Q: The target is an ASCH domain-containing protein from candidate division MSBL1: MDRLFVPLKTEPFQWFRSGKKKWELRGISSQFNRDTVVPSRSVELRKGYNGESIWGIVDCVETFGSLESVVDNLDFRAIIPPTETRGGFLSRAKELLSGYDEFIAFRVLIEDKEK

The starting design is an 81-residue minibinder: NFFYRILIRILRFIIRFLYIIADFYPPFIPSFDDDGDDDDDDHGDDRENRRIADRLQFLIQQLLNLLDEVERLDEEAEAQQ

Modelled complex:
Amino acid sequence: MDRLFVPLKTEPFQWFRSGKKKWELRGISSQFNRDTVVPSRSVELRKGYNGESIWGIVDCVETFGSLESVVDNLDFRAIIPPTETRGGFLSRAKELLSGYDEFIAFRVLIEDKEK
Amino acid sequence: NFFYRILIRILRFIIRFLYIIADFYPPFIPSFDDDGDDDDDDHGDDRENRRIADRLQFLIQQLLNLLDEVERLDEEAEAQQ
């Protein structure tokens, strides 16, 4: 069983838990790319590195060459729920993803725990 | 199995040590609550810090995969007794 480990700050973790956030957006890296983020892979969403976890699966995966193309193709409120406008999302995302040239977004379906 | 249990302890120590280090190199984690206290780095080495964070996340991922495999092998060995 090969989980994708996804550490999150408290607020994005809560957004996934509440169902407001559907997509995780990351810069393409060794951990997050089309070879590691694949449909049906189990996902561990963890609060920080030492906190609690909620589990899900990767539903679908999209890659983008710019943050503008992200908002052109995805509902930005499903990525950062408190953002109200395209421009607000872009300003925030450009700050958070400074230094990346390519981006990967993956939708997570949260699973109830089974024994 | 004794050998698998020793490996599990070693891997858990290594992984926990890496978690402590990783907290000093926060990756991209979107947050709307912009208070800034826990992320007050100067942005002087943002690209370097992101590269380090990415490598740490990847290493942690590889060690978690190994830990899961060793735990599975330990369970199988115990079930055969």

Where do they meet?

A: Two binder helices and their connecting loop cover a site that includes target R3, F5, P7, K9, Q31, Y49 and L96. All structures and binding effects here are predictions, not measurements, and may be mistaken.

Q: What does the binder change D68R do?

A: D68, in the second helix, forms a salt bridge with target R3. Predicted affinity decreases sharply, so the starting design remains the current lead. No reliable binding pose emerges, probably because attraction to R3 becomes repulsion.

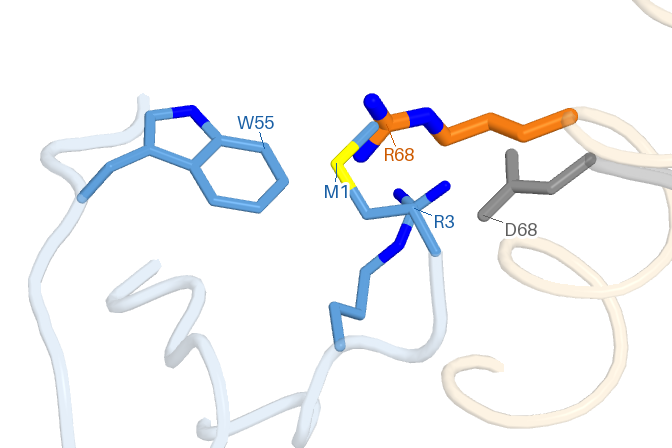
D68R near target M1, R3 and W55, with the old side chain gray, the new one orange and target residues blue. Here and below, any dashes link polar atoms that lie close in one sampled model; the description keeps to bonds found in a majority of the models.

Q: And Q57N, in the same helix?

A: Q57 rests against target P7 and hydrogen-bonds to target R26. The modelled interface improves greatly, making this variant the current lead. N57 packs against and hydrogen-bonds to target Y49, while binder Q61 and N65 gain contacts along target R3 to F5. The shorter amide may let the helix settle more snugly.

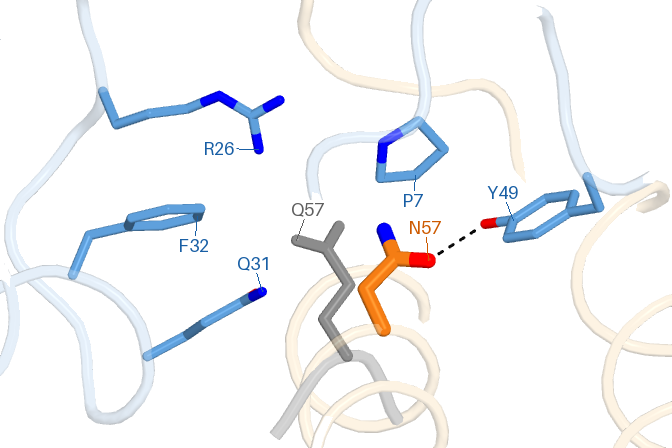
Q57N with target P7, R26, Q31 and Y49.

Q: What about P26F?

A: P26, in the first helix, has no consistent target contact. Predicted affinity decreases, and the change is not kept. The new ring lies against target P7, L8, K9, G48 and Y49, but binder I29 loses target L8 and binder Q61 loses its bond to target Q31. Those losses may outweigh the added packing.

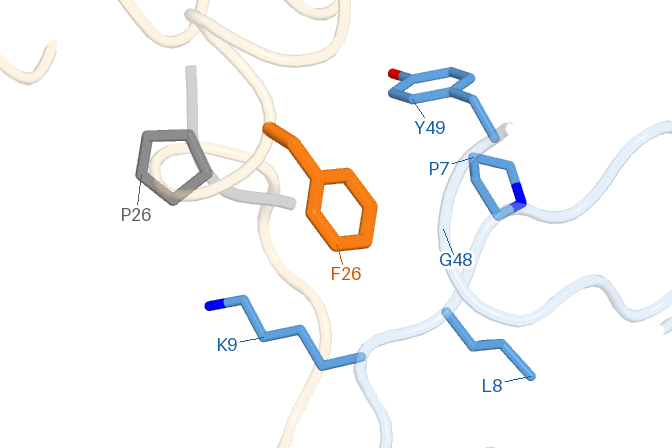
P26F with target P7, L8, K9, G48 and Y49.

Q: How does S31A fare?

A: S31, in the loop, only grazes target K9, E11 and R92. The modelled interface deteriorates markedly. Alanine brushes target R92 and L96, and binder N65 loses a hydrogen bond to target R3. The local contacts do not explain so large an effect.

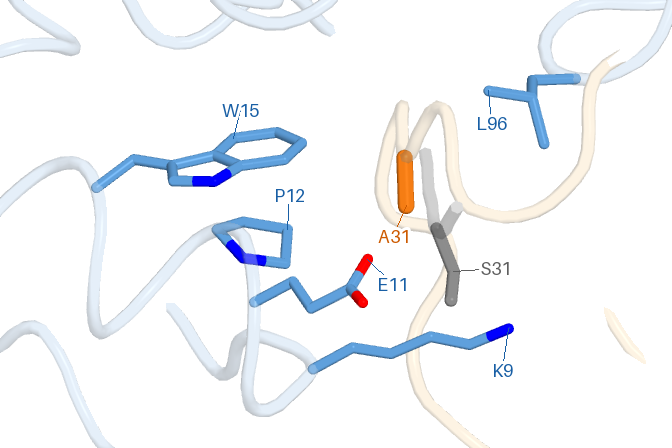
S31A near target K9, E11, P12 and L96.

Q: What happens with R16K, P27I, D33A and L64P together?

A: Binder R16 has no regular partner, P27 skims target P7, and D33 sits near the like-charged target E11. L64 meets target F5 and bonds through its backbone to target R3. Predicted affinity decreases steeply, with no dependable pose. Proline may disrupt the second helix, though its effect is not isolated.

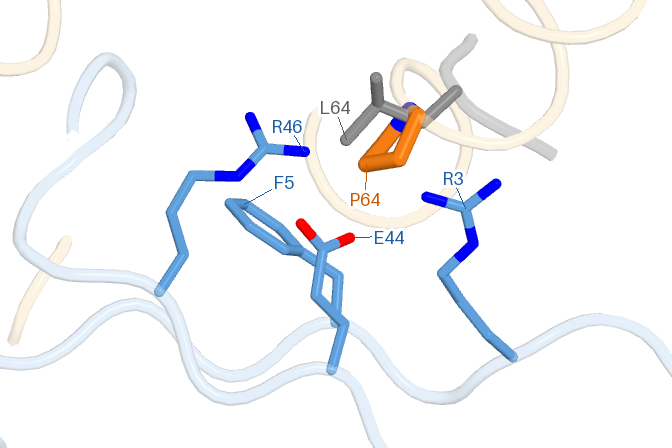
L64P near target R3, F5, E44 and R46.

Q: And F28R, P30D, R50K and F58A?

A: Binder F28 and R50 touch the target lightly, both near its L96. P30 packs against target I80 and L96, and F58 against target S30 and Q31. The modelled interface deteriorates severely. K50 hydrogen-bonds to target S98, but R28 has no lasting contact, and D30 and A58 make only glancing ones. Lost nonpolar packing is a plausible cause.

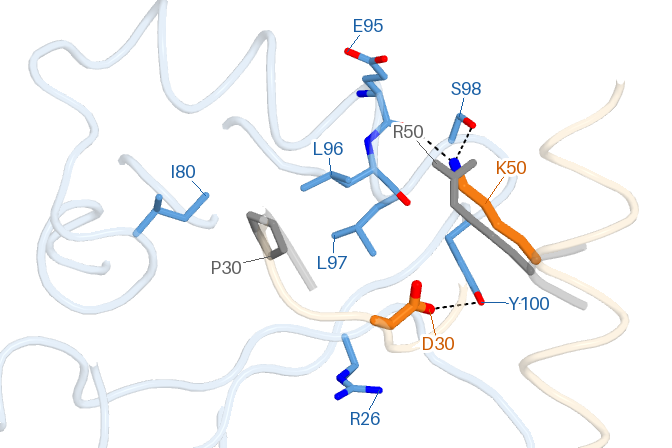
R50K and P30D with target I80, L96, S98 and Y100.

Q: What about A22G, P30A, L64F and N65D?

A: Binder A22 sits against target Y49, P30 against target I80 and L96, and L64 against target F5. N65 touches target D2 and hydrogen-bonds to target R3. There is a large decrease in predicted affinity, and the binder's placement becomes uncertain. An acid beside target D2 could be unfavorable, as could the altered packing.

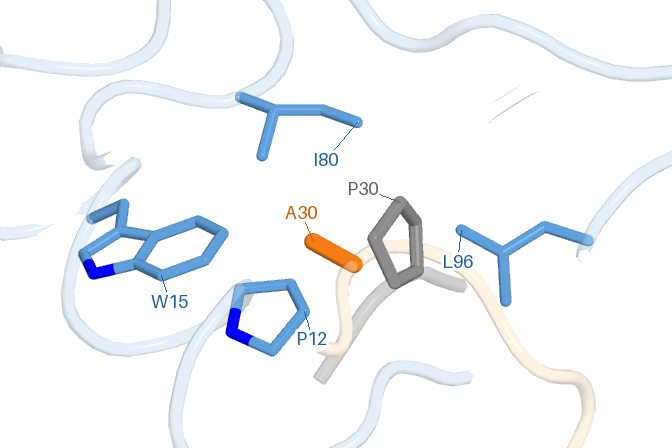
P30A near target P12, W15, I80 and L96.

Q: What does D46L do?

A: D46, in the second helix, makes no sustained contact with the target. Predicted affinity is essentially unchanged, and the current lead keeps aspartate. Leucine finds no partner either, which probably explains the tolerance.

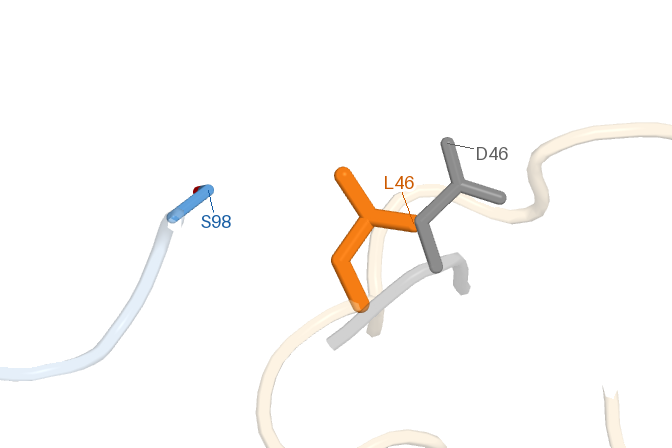
D46L with target S98.

Q: How about F28Y, I29M, N57Y and Q61E?

A: Binder F28 grazes target R26 and L96, I29 meets target L8 and P12, and N57 bonds to target Y49. Q61 hydrogen-bonds to target Q31 and the backbone of target F5. The modelled interface deteriorates greatly, leaving no convincing pose. Tyrosine may crowd position 57, and glutamate lacks glutamine's hydrogen-bond donor, but the effects cannot be separated.

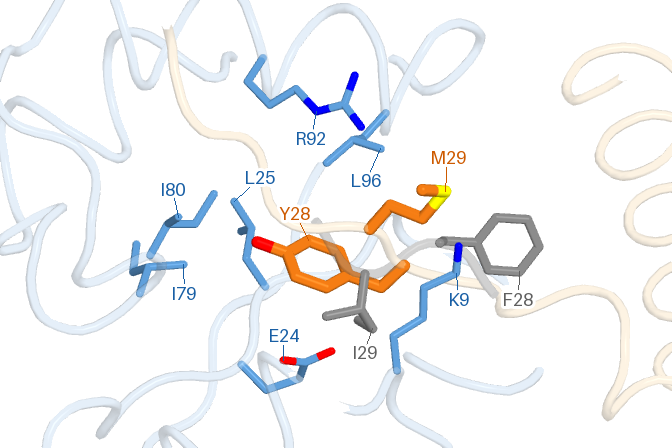
I29M and F28Y near target K9, I80, R92 and L96.

Q: And F58A by itself?

A: The F58 ring lies across target S30 and Q31. Predicted affinity decreases strongly. Alanine hardly reaches either residue, and hydrogen bonds disappear between binder Q61 and target Q31 and between binder N65 and target R3. The ring appears to brace the second helix where those bonds can form.

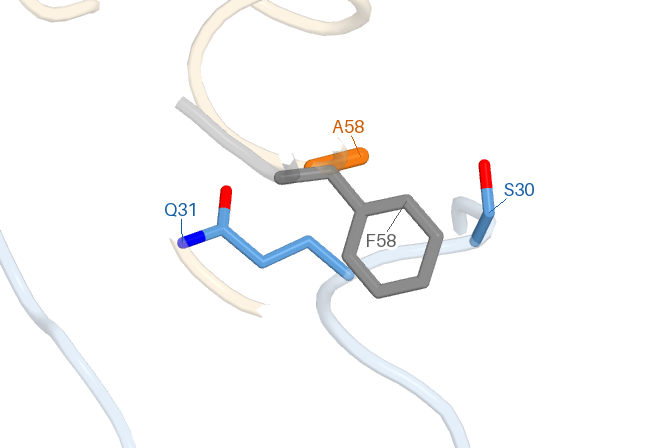
F58A with target S30 and Q31.

Q: What happens with P30A, F58A, I60V and L64R?

A: All four original residues provide packing: P30 with target I80 and L96, F58 with target S30 and Q31, I60 with target F5 and Y49, and L64 with target F5. The modelled interface deteriorates badly, and no clear pose remains. F58A is already costly alone, and the other changes may erode the nonpolar surface further.

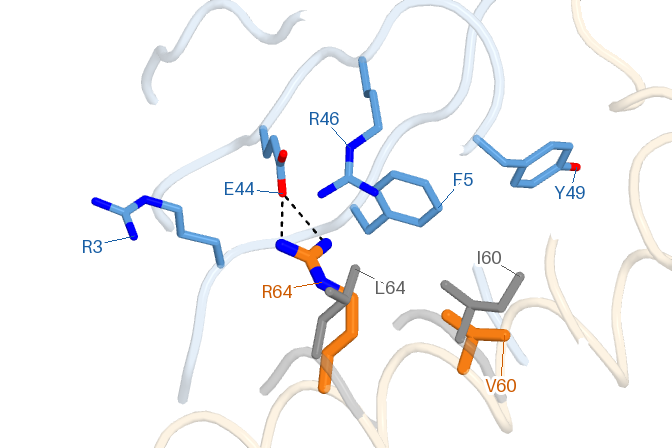
L64R and I60V near target R3, F5, R46 and Y49.

Q: What about R16L, I60T, N65F and D68L?

A: Binder R16 has no steady partner, I60 contacts target F5 and Y49, and N65 and D68 both bond to target R3. Predicted affinity decreases by a wide margin. The variant cannot be placed reliably, perhaps because target R3 loses two polar partners while threonine brings a hydroxyl into a nonpolar contact.

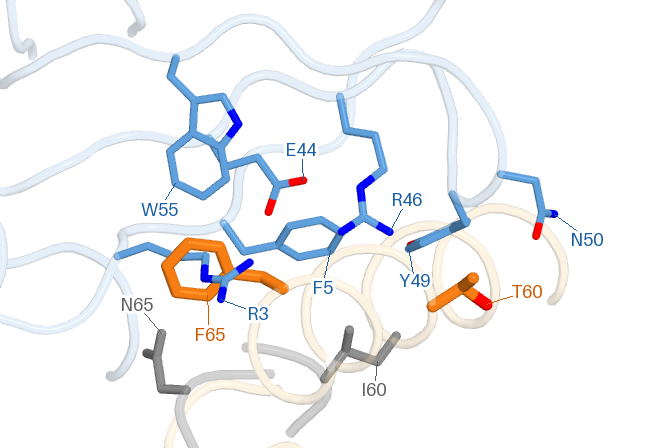
N65F and I60T near target R3, F5, R46 and Y49.

Q: And F3I, R12E, P26F and H43Q?

A: Binder F3, R12 and P26 lie in the first helix and H43 in the second, none in consistent contact with the target. Predicted affinity increases, and all four changes join Q57N in the current lead. F26 nestles against target P7, L8, K9, G48 and Y49, while binder P30 gains target L97 and binder N57 gains target P7.

P26F alone reaches the same residues yet decreases predicted affinity, so the ring cannot take sole credit. The other three new residues still do not engage the target. They might act through the binder's fold, but the contacts do not settle this.

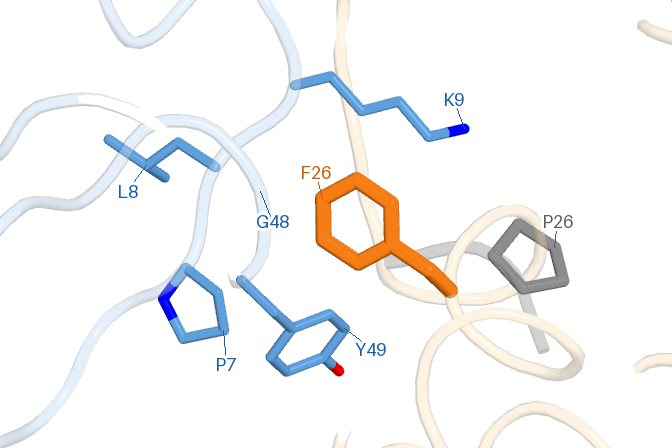
P26F among target P7, L8, K9, G48 and Y49.

Q: How do F26M, D54Y, N57Y and F58K fare?

A: Binder F26 fills the patch just described, D54 hydrogen-bonds to target Y100, N57 engages target P7 and Y49, and F58 covers target S30 and Q31. The modelled interface deteriorates sharply, with no trustworthy pose. Removing two packed rings while enlarging two small polar residues probably spoils the fit.

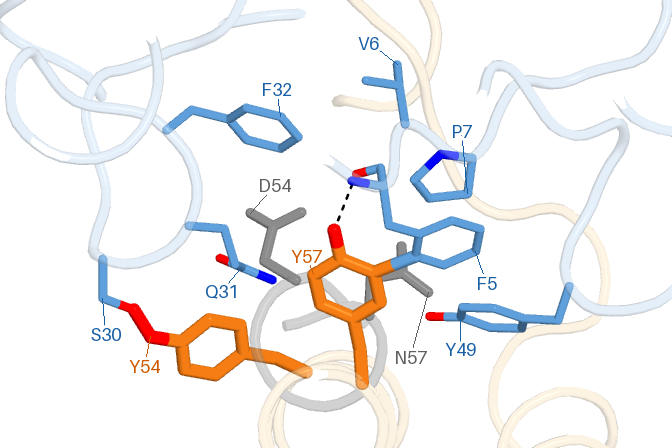
N57Y and D54Y near target P7, S30, Q31 and Y49.

Q: What does I60E do?

A: I60 rests against target F5 and Y49. Predicted affinity decreases greatly, and the binder has no well-defined placement. Burying a carboxylate against two aromatic rings likely strips away its water without offering a compensating charge.

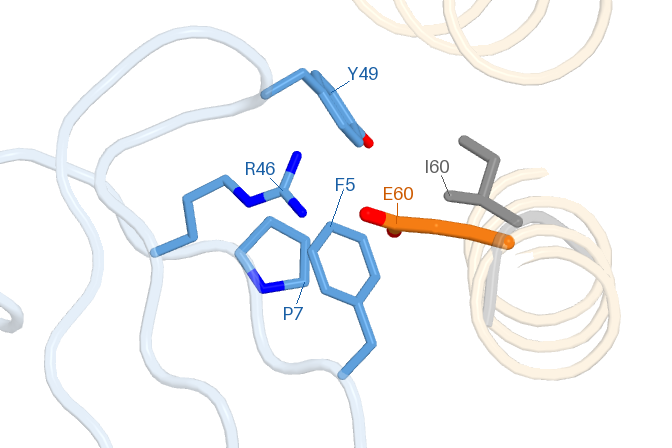
I60E near target F5, P7, R46 and Y49.

Q: And D33E?

A: In the current lead, D33 touches target K9, E11 and P12, and its backbone bonds to target R92. Predicted affinity holds about level, so aspartate stays. Glutamate keeps the packing and trades that bond for bonds to the backbone of target T10 and E11, apparently an even exchange.

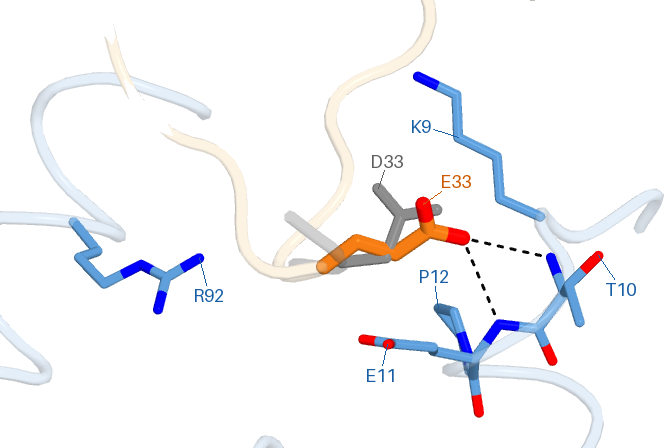
D33E with target K9, T10, E11, P12 and R92.

Q: What about Y19K, I29L, S31D and D33E?

A: Binder Y19 hydrogen-bonds to target R46 and leans on target Y49. I29 skims target P7 and K9, while S31 and D33 both contact target K9. The modelled interface deteriorates substantially. K19 packs against target F5 and Y49 but puts a positive charge beside target R46, and E33 sits close to the negative target E11. Repulsion may contribute, though D33E alone is tolerated.

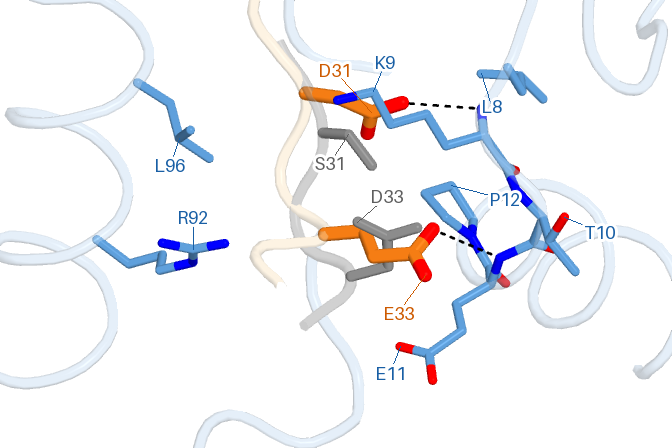
D33E and S31D with target K9, E11, P12 and R92.

Q: And P30K, F32H, D39E and N65G?

A: Binder P30 meets target L96 and L97, and binder F32 lies against target I80, R92, A93 and L96. D39 has no regular partner, and N65 bonds to target R3. Predicted affinity decreases steeply. The pose shifts, leaving K30, H32 and G65 with only faint contacts and E39 still unengaged. Losing both loop packing and the bonds from N65 probably loosens the binder in two places.

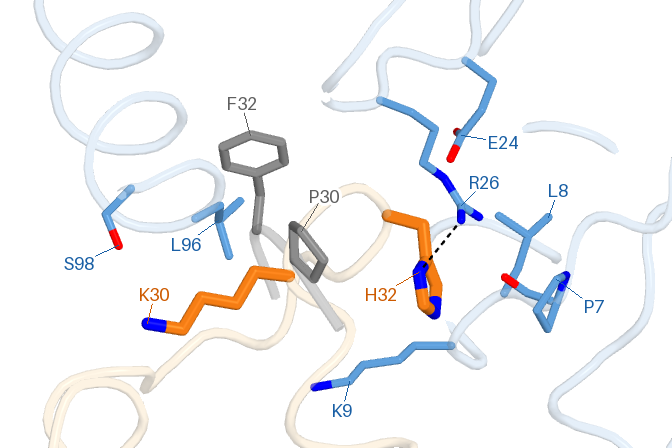
F32H and P30K near target K9, E24, R26 and L96.

Q: Which design comes out best overall?

A: The variant carrying F3I, R12E, P26F, H43Q and Q57N, with a confidently modelled interface and a large increase in predicted affinity over the start: NFIYRILIRILEFIIRFLYIIADFYFPFIPSFDDDGDDDDDDQGDDRENRRIADRLNFLIQQLLNLLDEVERLDEEAEAQQ

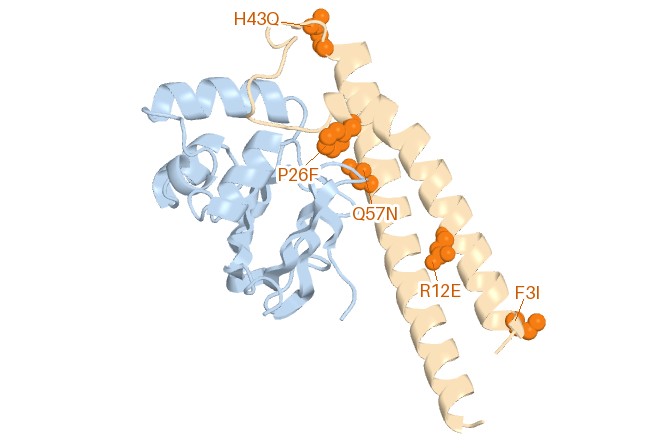
The whole final complex, with the target pale blue, the binder pale orange and side chains that differ from the start as orange spheres.

Q: What does this target want from a binder?

A: The clearest evidence comes from single changes in the second helix. There the predictions favor a short amide at 57 to bond with target Y49, a large ring at 58 over target S30 and Q31, a nonpolar side chain at 60 against target F5 and Y49, and an acid at 68 facing target R3. In the loop they prefer serine to alanine at 31, for unclear reasons, and accept either acid at 33.

Combined changes give less certain support to binder amides at 61 and 65 that bond to the target's backbone, leucine at 64, tyrosine at 19, and nonpolar loop residues at 30 and 32 against target L96. Phenylalanine at 26 is favored only alongside its companion changes, so extra contacts alone do not assure a better modelled interface. The predictions argue against placing a positive charge opposite target R3, burying an acid against target F5 and Y49, or trimming away the binder's ring at 58.